# Side-chain swaps in a minibinder against FliS

Target, the flagellar export chaperone FliS from Magnetococcales: MSSQKAGALDAADLSPLEILIQLYEGAIRFLEQATEACEEGMVDEFKESLGRGQRIIEEFQRTLDFTQGSGVSNQLNDLYGFMLDNLAQAKLTHDVQYIQQVIKNLQILLDGWRGADTAQVEG

Starting binder, 67 residues: MTEREEIEKQIREAEAMIRIFSVLIDENENMRRSGFASPPLDELIEKLKRARAENEERLAELKRRLQ

Computed backbone of the complex, before any changes:
Amino acid sequence: MSSQKAGALDAADLSPLEILIQLYEGAIRFLEQATEACEEGMVDEFKESLGRGQRIIEEFQRTLDFTQGSGVSNQLNDLYGFMLDNLAQAKLTHDVQYIQQVIKNLQILLDGWRGADTAQVEG
Amino acid sequence: MTEREEIEKQIREAEAMIRIFSVLIDENENMRRSGFASPPLDELIEKLKRARAENEERLAELKRRLQ
């Protein structure tokens, strides 16, 4: 049920991992929109899109399952915290490089979740 | 699911996390070299390396449990 990370999941048709992947894709899309809006001077769209991406990442951090004792939740919590700090800096400075750093880290995680979900460890 | 199968599943998870953290470390080090250096970025890179090491230790423990 709490499957917000690359855990080994049972092969259900609607896995929680697949839902997480879709949320990652959504967060990236909002942050890409925020980048474009910022570069175009569209302050209202910048704030709205950035806020939507930020909220998704906050939800990732909030829903981490610390009860499993694996330690992965703590590791992801630190990474999400860094991302949120960068988004706060983007909001203050309008420097899109802070957003781009978050997008790159999210994409790496997303690629990792897709690789783990396909179980193509023999590549 | 048997206990062996559960351990093997956790091994695959740890291996995946090691790969993910390795790519994260590489990319954030690339960003630092490209001029986006900052104390928060230095701190993140250290945390990512620690996370990778923790997963390597977890992997070794899991492999011992299969013996």
């Amino acid at each position: 049920m709490s499957s917000q990370k690359a855990g080994a999941l049972d092969a259900a048709d609607l896995s929680p991992l697949e839902i997480l992947i879709q949320l990652y894709e959504g967060a990236i899309r909002f942050l890409e929109q925020a980048t474009e809006a910022c570069e175009e001077g569209m302050v209202d769209e910048f704030k709205e899109s950035l806020g939507r991406g930020q909220r998704i990442i906050e939800e990732f951090q909030r829903t981490l399952d610390f009860t499993q004792g694996s330690g992965v939740s703590n590791q992801l919590n630190d990474l999400y915290g860094f991302m949120l700090d960068n988004l706060a800096q983007a909001k203050l400075t309008h420097d899109v490089q802070y957003i781009q750093q978050v997008i790159k880290n999210l994409q790496i995680l997303l690629d990792g979740w897709r690789g783990a979900d396909t179980a193509q460890v023999e590549g | 699911m048997t206990e062996r199968e559960e351990i093997e599943k956790q091994i695959r998870e740890a291996e995946a996390m090691i790969r993910i953290f390795s790519v994260l470390i590489d990319e954030n080090e690339n960003m630092r070299r490209s001029g986006f250096a900052s104390p928060p970025l230095d701190e993140l890179i250290e945390k990512l390396k620690r996370a990778r090491a923790e997963n390597e230790e977890r992997l070794a423990e899991l492999k011992r449990r299969l013996q």

The site is mostly helical. The binder's first helix lies across target Val72, Gln75 and Leu79 and along the stretch from Gln101 to Trp113. Its connecting loop reaches target Gln97 and Tyr98, and its second helix returns over Phe82, Leu79, Asp78 and Gln75.

All structures and binding changes here are computational predictions, not observations. Each round modifies the best design so far, called the parent, and every swap is in the binder.

## Round 1: N28Y

Binder Asn28, in the first helix, hydrogen-bonds to target Gln101 and Asn105. Introducing N28Y decreases predicted affinity, and the parent stays. The variant cannot be placed reliably on the target. A tyrosine ring may be too bulky to reproduce the bonds of the small amide.

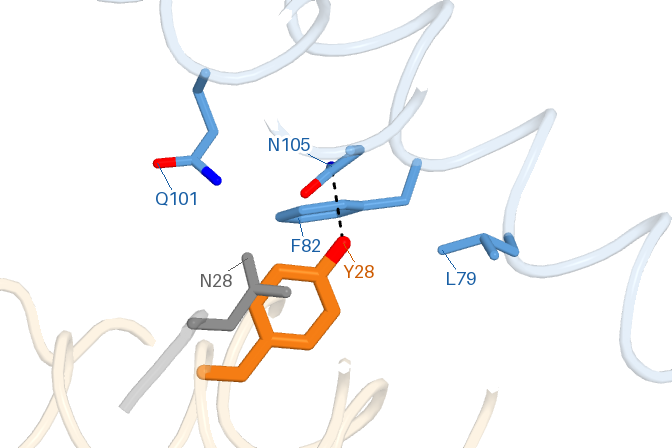
N28Y, with the old side chain in gray, the new one in orange, and target Leu79, Phe82, Gln101 and Asn105 in blue. These views use one predicted model apiece and draw its polar contacts as dashes; the discussion ignores those that don't recur across predictions.

## Round 2: M17I

Earlier in that helix, binder Met17 rests against target Val72 and Trp113. The predicted outcome for M17I is a wash, so methionine stays. Isoleucine keeps Val72 but loses Trp113, suggesting that reaching the tryptophan from here matters little.

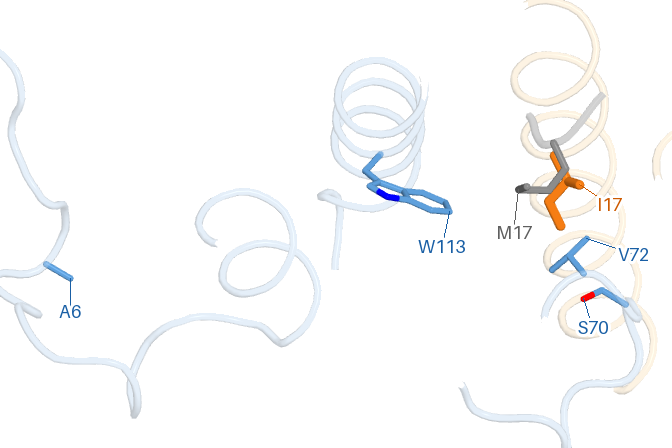
M17I near target Val72 and Trp113.

## Round 3: P40A

Binder Pro40, in the second helix, only grazes target Phe82. Carrying P40A, the binder is essentially unchanged in modelled binding, and the swap is not kept. Alanine makes equally little contact, as befits a peripheral position.

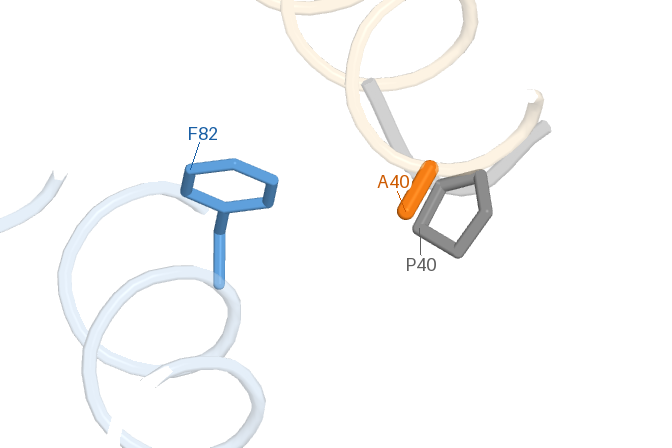
P40A beside target Phe82.

## Round 4: L24H and E54H

Binder Leu24, in the first helix, nestles among target Leu79, Asn105 and Ile108, while Glu54, in the second, hydrogen-bonds to target Gln75. Relative to the parent, L24H with E54H is predicted to bind far worse, and the pair is dropped. No dependable pose emerges. Disturbed nonpolar packing or a lost hydrogen bond could contribute, but this round cannot separate the swaps.

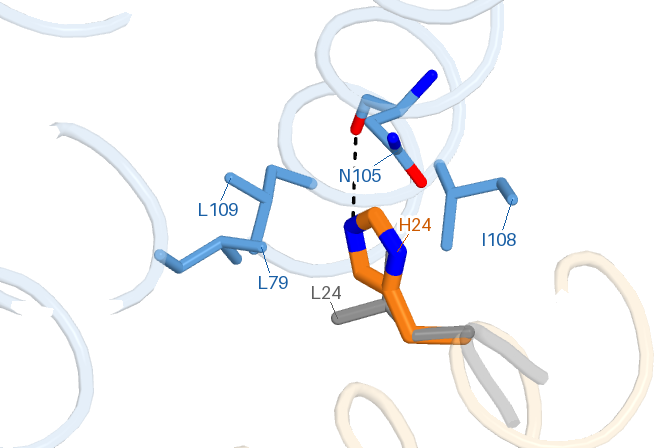
L24H among target Leu79, Asn105, Ile108 and Leu109.

## Round 5: V23K

Binder Val23, in the first helix, leans on target Ile108. Introducing V23K greatly increases predicted affinity, and this variant becomes the parent. Lysine only brushes Ile108, so the contacts do not explain the gain. A charged, helix-friendly residue may suit this spot better than a branched, hydrophobic one.

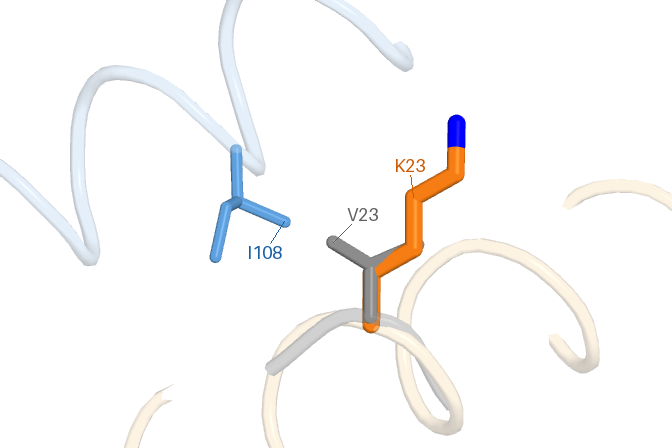
V23K beside target Ile108.

## Round 6: R12E and R58K

Binder Arg12, in the first helix, touches target Val121, while Arg58, in the second, has no lasting target contact. The computed outcome for R12E with R58K is a large loss, and both arginines stay. Neither new residue holds a target contact. The lost packing or reversed charge at position 12 is a plausible cause, though neither swap is tested alone.

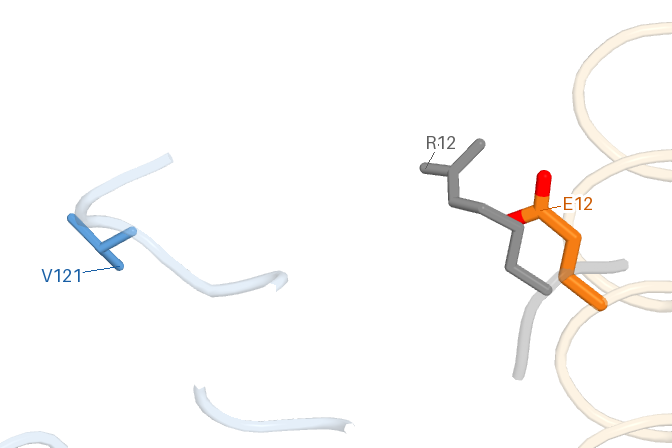
R12E beside target Val121.

## Round 7: F21R

Binder Phe21, in the first helix, lies against target Gln75. Carrying F21R, the binder is severely impaired in predicted binding, so the parent stands. Arginine hydrogen-bonds to Gln75, but binder Met31 loses its contact with target Lys104, and binder Lys47 loses target Asp78. The new bond apparently cannot replace the packing of the ring.

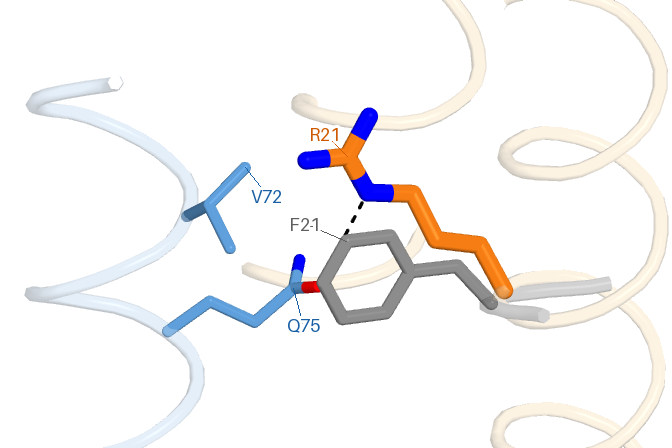
F21R near target Val72 and Gln75.

## Round 8: L24R

Binder Leu24 sits against target Leu79, Asn105 and Ile108. Relative to the parent, L24R is expected to bind far worse and is set aside. The modelled placement is uncertain. Burying a long, charged side chain among mostly nonpolar neighbours is probably costly.

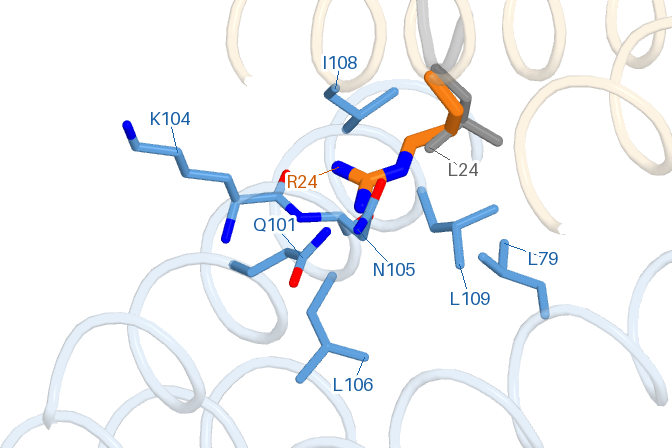
L24R laid onto the parent's pose, with target residues including Leu79, Asn105 and Ile108.

## Round 9: L24H and M31Y

Binder Leu24 contacts target Leu79, Asn105 and Ile108, and Met31, further along the first helix, contacts target Gln101 and Lys104. Introducing L24H with M31Y increases predicted affinity, and both enter the parent.

His24 keeps the leucine's partners, adds target Leu109 and hydrogen-bonds to Asn105. Tyr31 meets target Phe82, Asn86 and Gln101, with a hydrogen bond to Asn86. The binder shifts: its Asn28 gains a hydrogen bond to target Gln101, its Leu44 and Leu48 reach target Asp78 and Leu79 respectively, and its Lys47 leaves Asp78. Broader contact may explain the gain, but this round alone credits neither swap.

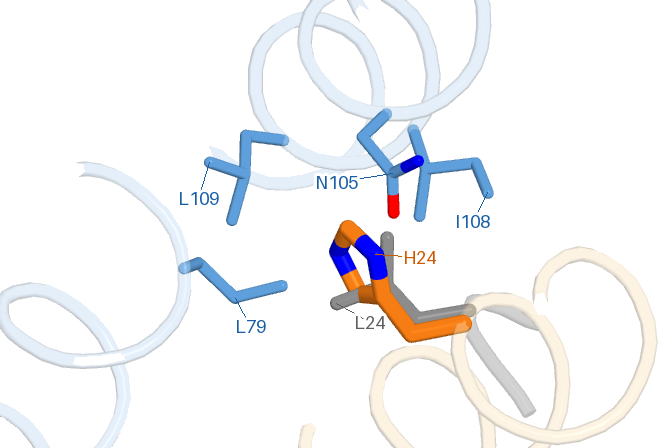
L24H with target Leu79, Asn105, Ile108 and Leu109.

## Round 10: F36L

Phe36, in the binder's loop, covers target Gln97 and Tyr98. The predicted outcome for F36L is a large loss, and phenylalanine stays. Leucine touches the same residues, and the backbone of binder Ala37 even gains a hydrogen bond to Tyr98. The contacts leave the loss unexplained, though a flat aromatic face may fit this surface better.

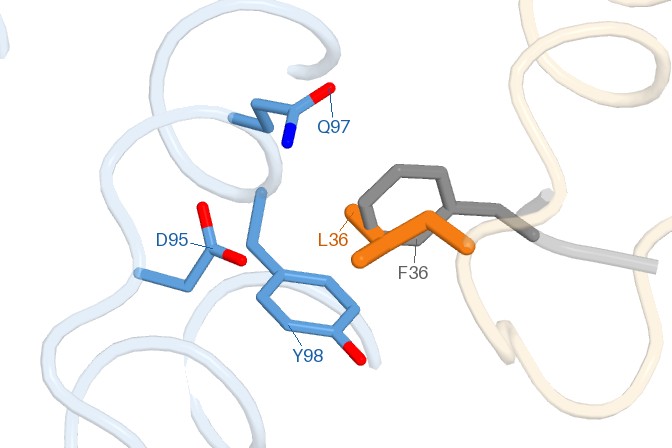
F36L near target Asp95, Gln97 and Tyr98.

## Round 11: F21E and L48E

Binder Phe21 rests on target Gln75, and Leu48, in the second helix, on target Leu79. Carrying F21E and L48E, the binder is impaired in modelled binding, and neither swap is kept. Both glutamates scarcely reach those partners, and the hydrogen bond from binder His24 moves to the backbone of target Asn105. Trading hydrophobic packing for charge is the likely cost, with each swap's share unknown.

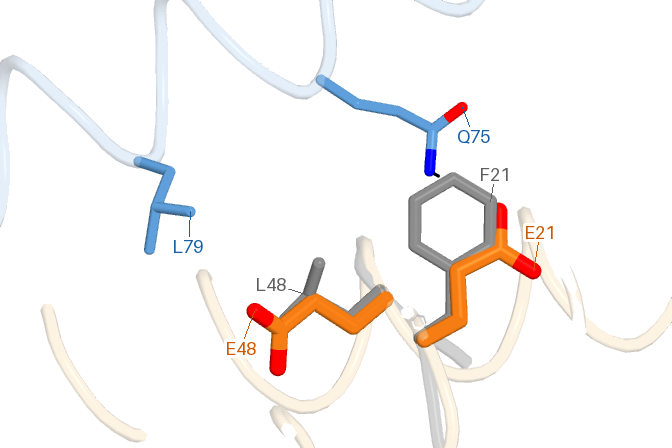
F21E and L48E with target Gln75 and Leu79.

## Round 12: F21Q and Y31Q

Binder Phe21 touches target Gln75, while binder Tyr31 spans target Phe82, Asn86 and Gln101. Relative to the parent, F21Q with Y31Q is predicted to bind far worse, so both rings stay. Gln21 touches and hydrogen-bonds to Gln75, Gln31 does the same with Gln101, and binder Lys47 regains target Asp78. Position 31, however, loses Phe82 and Asn86. Taken together, the amides seem a poor substitute for aromatic surface.

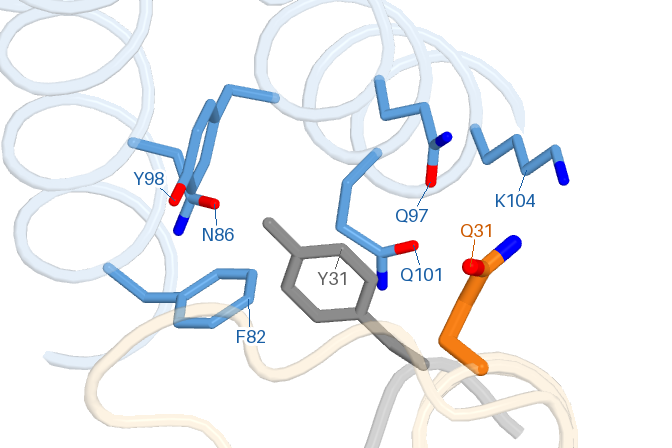
Y31Q with target residues including Phe82, Asn86 and Gln101.

## Round 13: E27D and F36L

Binder Glu27, in the first helix, forms a salt bridge with target Lys104, and binder Phe36 lies on target Gln97 and Tyr98. Introducing E27D with F36L sharply decreases predicted affinity, and the parent stays. The variant has no trustworthy pose. A shorter acid might strain the salt bridge, but F36L is already costly alone, so the effect of E27D is unknown.

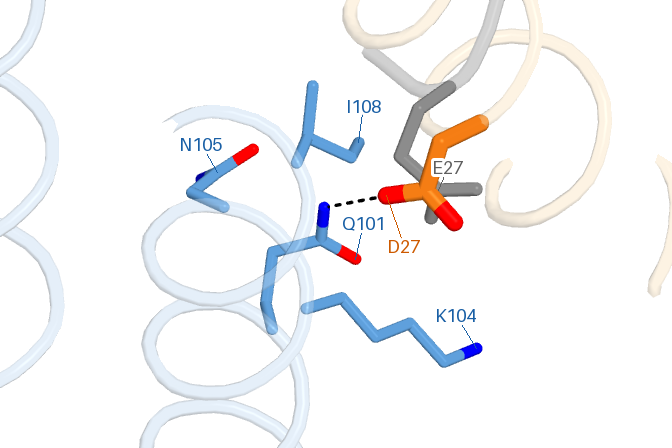
E27D near target Gln101, Lys104, Asn105 and Ile108.

## Round 14: F36E

Binder Phe36 links the loop to target Gln97 and Tyr98. The computed outcome for F36E is a large loss, and the swap is dropped. No convincing bound arrangement is found. As with leucine, removing the ring probably hurts, and a negative charge near target Asp95 may add repulsion.

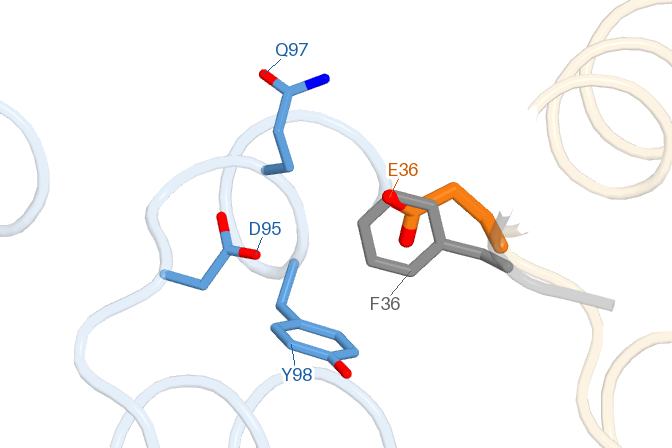
F36E laid onto the parent's pose, with target Asp95, Gln97 and Tyr98.

## Round 15: H24L

Binder His24 touches target Leu79, Asn105, Ile108 and Leu109 and hydrogen-bonds to Asn105. Carrying H24L, the binder is improved in predicted binding and becomes the parent.

Leucine gives up that bond and Leu109 but keeps the other contacts. As the pose shifts, binder Ile20 gains target Trp113, binder Tyr31 stops packing against target Asn86, and binder Leu48 leaves Leu79. Leucine is probably easier to bury here than histidine. Since this variant differs from the round 5 design only by M31Y, the tyrosine appears responsible for the gain in round 9.

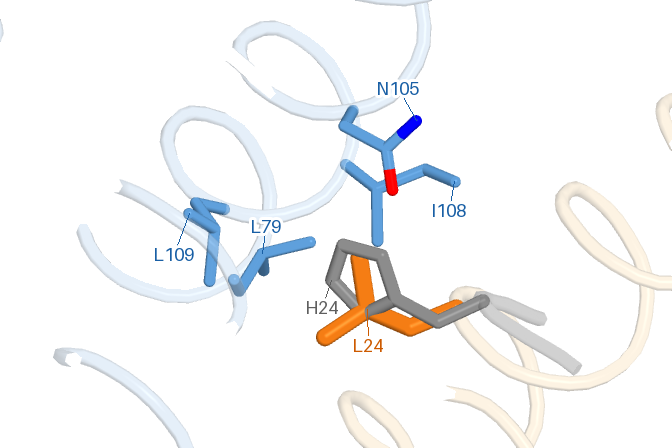
H24L among target Leu79, Asn105, Ile108 and Leu109.

## Round 16: A51L

Binder Ala51, in the second helix, touches target Gln75. Relative to the parent, A51L is predicted to bind about the same, and alanine stays. Leucine finds no further partner, which may be why its bulk adds nothing.

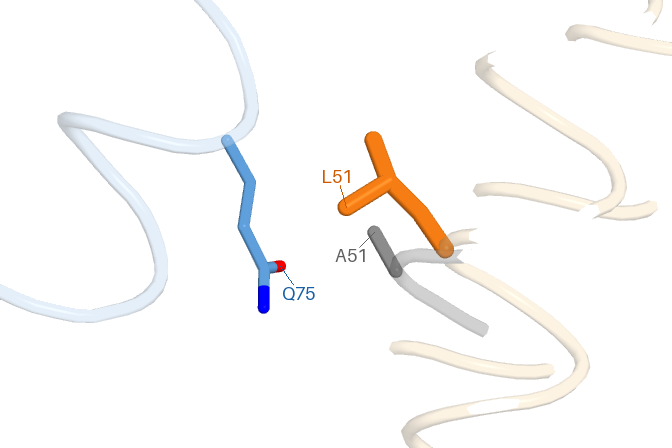
A51L beside target Gln75.

## The design with V23K and M31Y

The best design overall is the round 15 variant: MTEREEIEKQIREAEAMIRIFSKLIDENENYRRSGFASPPLDELIEKLKRARAENEERLAELKRRLQ

It differs from the start by V23K and M31Y and is predicted to bind far better, with a confidently modelled interface.

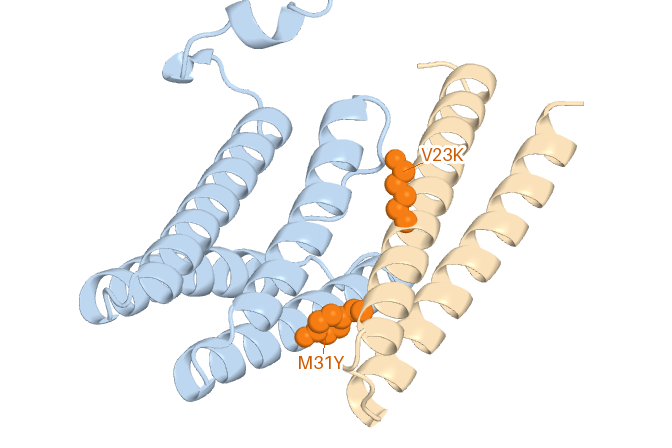
The final complex, with the target pale blue, the binder pale orange, and the V23K and M31Y side chains as orange spheres.

## What FliS wants from a binder

The predictions favor a nonpolar centre flanked by aromatic rings. Binder Leu24 fits among target Leu79, Asn105 and Ile108, where histidine does less well and arginine far worse. The favored binder rings are Phe21 against target Val72 and Gln75, Tyr31 against target Phe82 and Gln101, and Phe36 against target Gln97 and Tyr98.

Among the binder's polar residues, the predictions favor Asn28, bonded to target Gln101 and Asn105, and lysine over valine at position 23, for reasons the contacts do not show. Binder Glu27 and Lys47 form salt bridges to target Lys104 and Asp78, though neither is tested alone. Binder positions 17, 40 and 51 tolerate the swaps tried.

The predictions argue against charge at binder positions 21, 24 and 36, a bulky ring at 28, and R12E combined with R58K. They also disfavor trading a well-packed hydrophobic side chain for a hydrogen bond, which repeatedly accompanies weaker modelled binding here.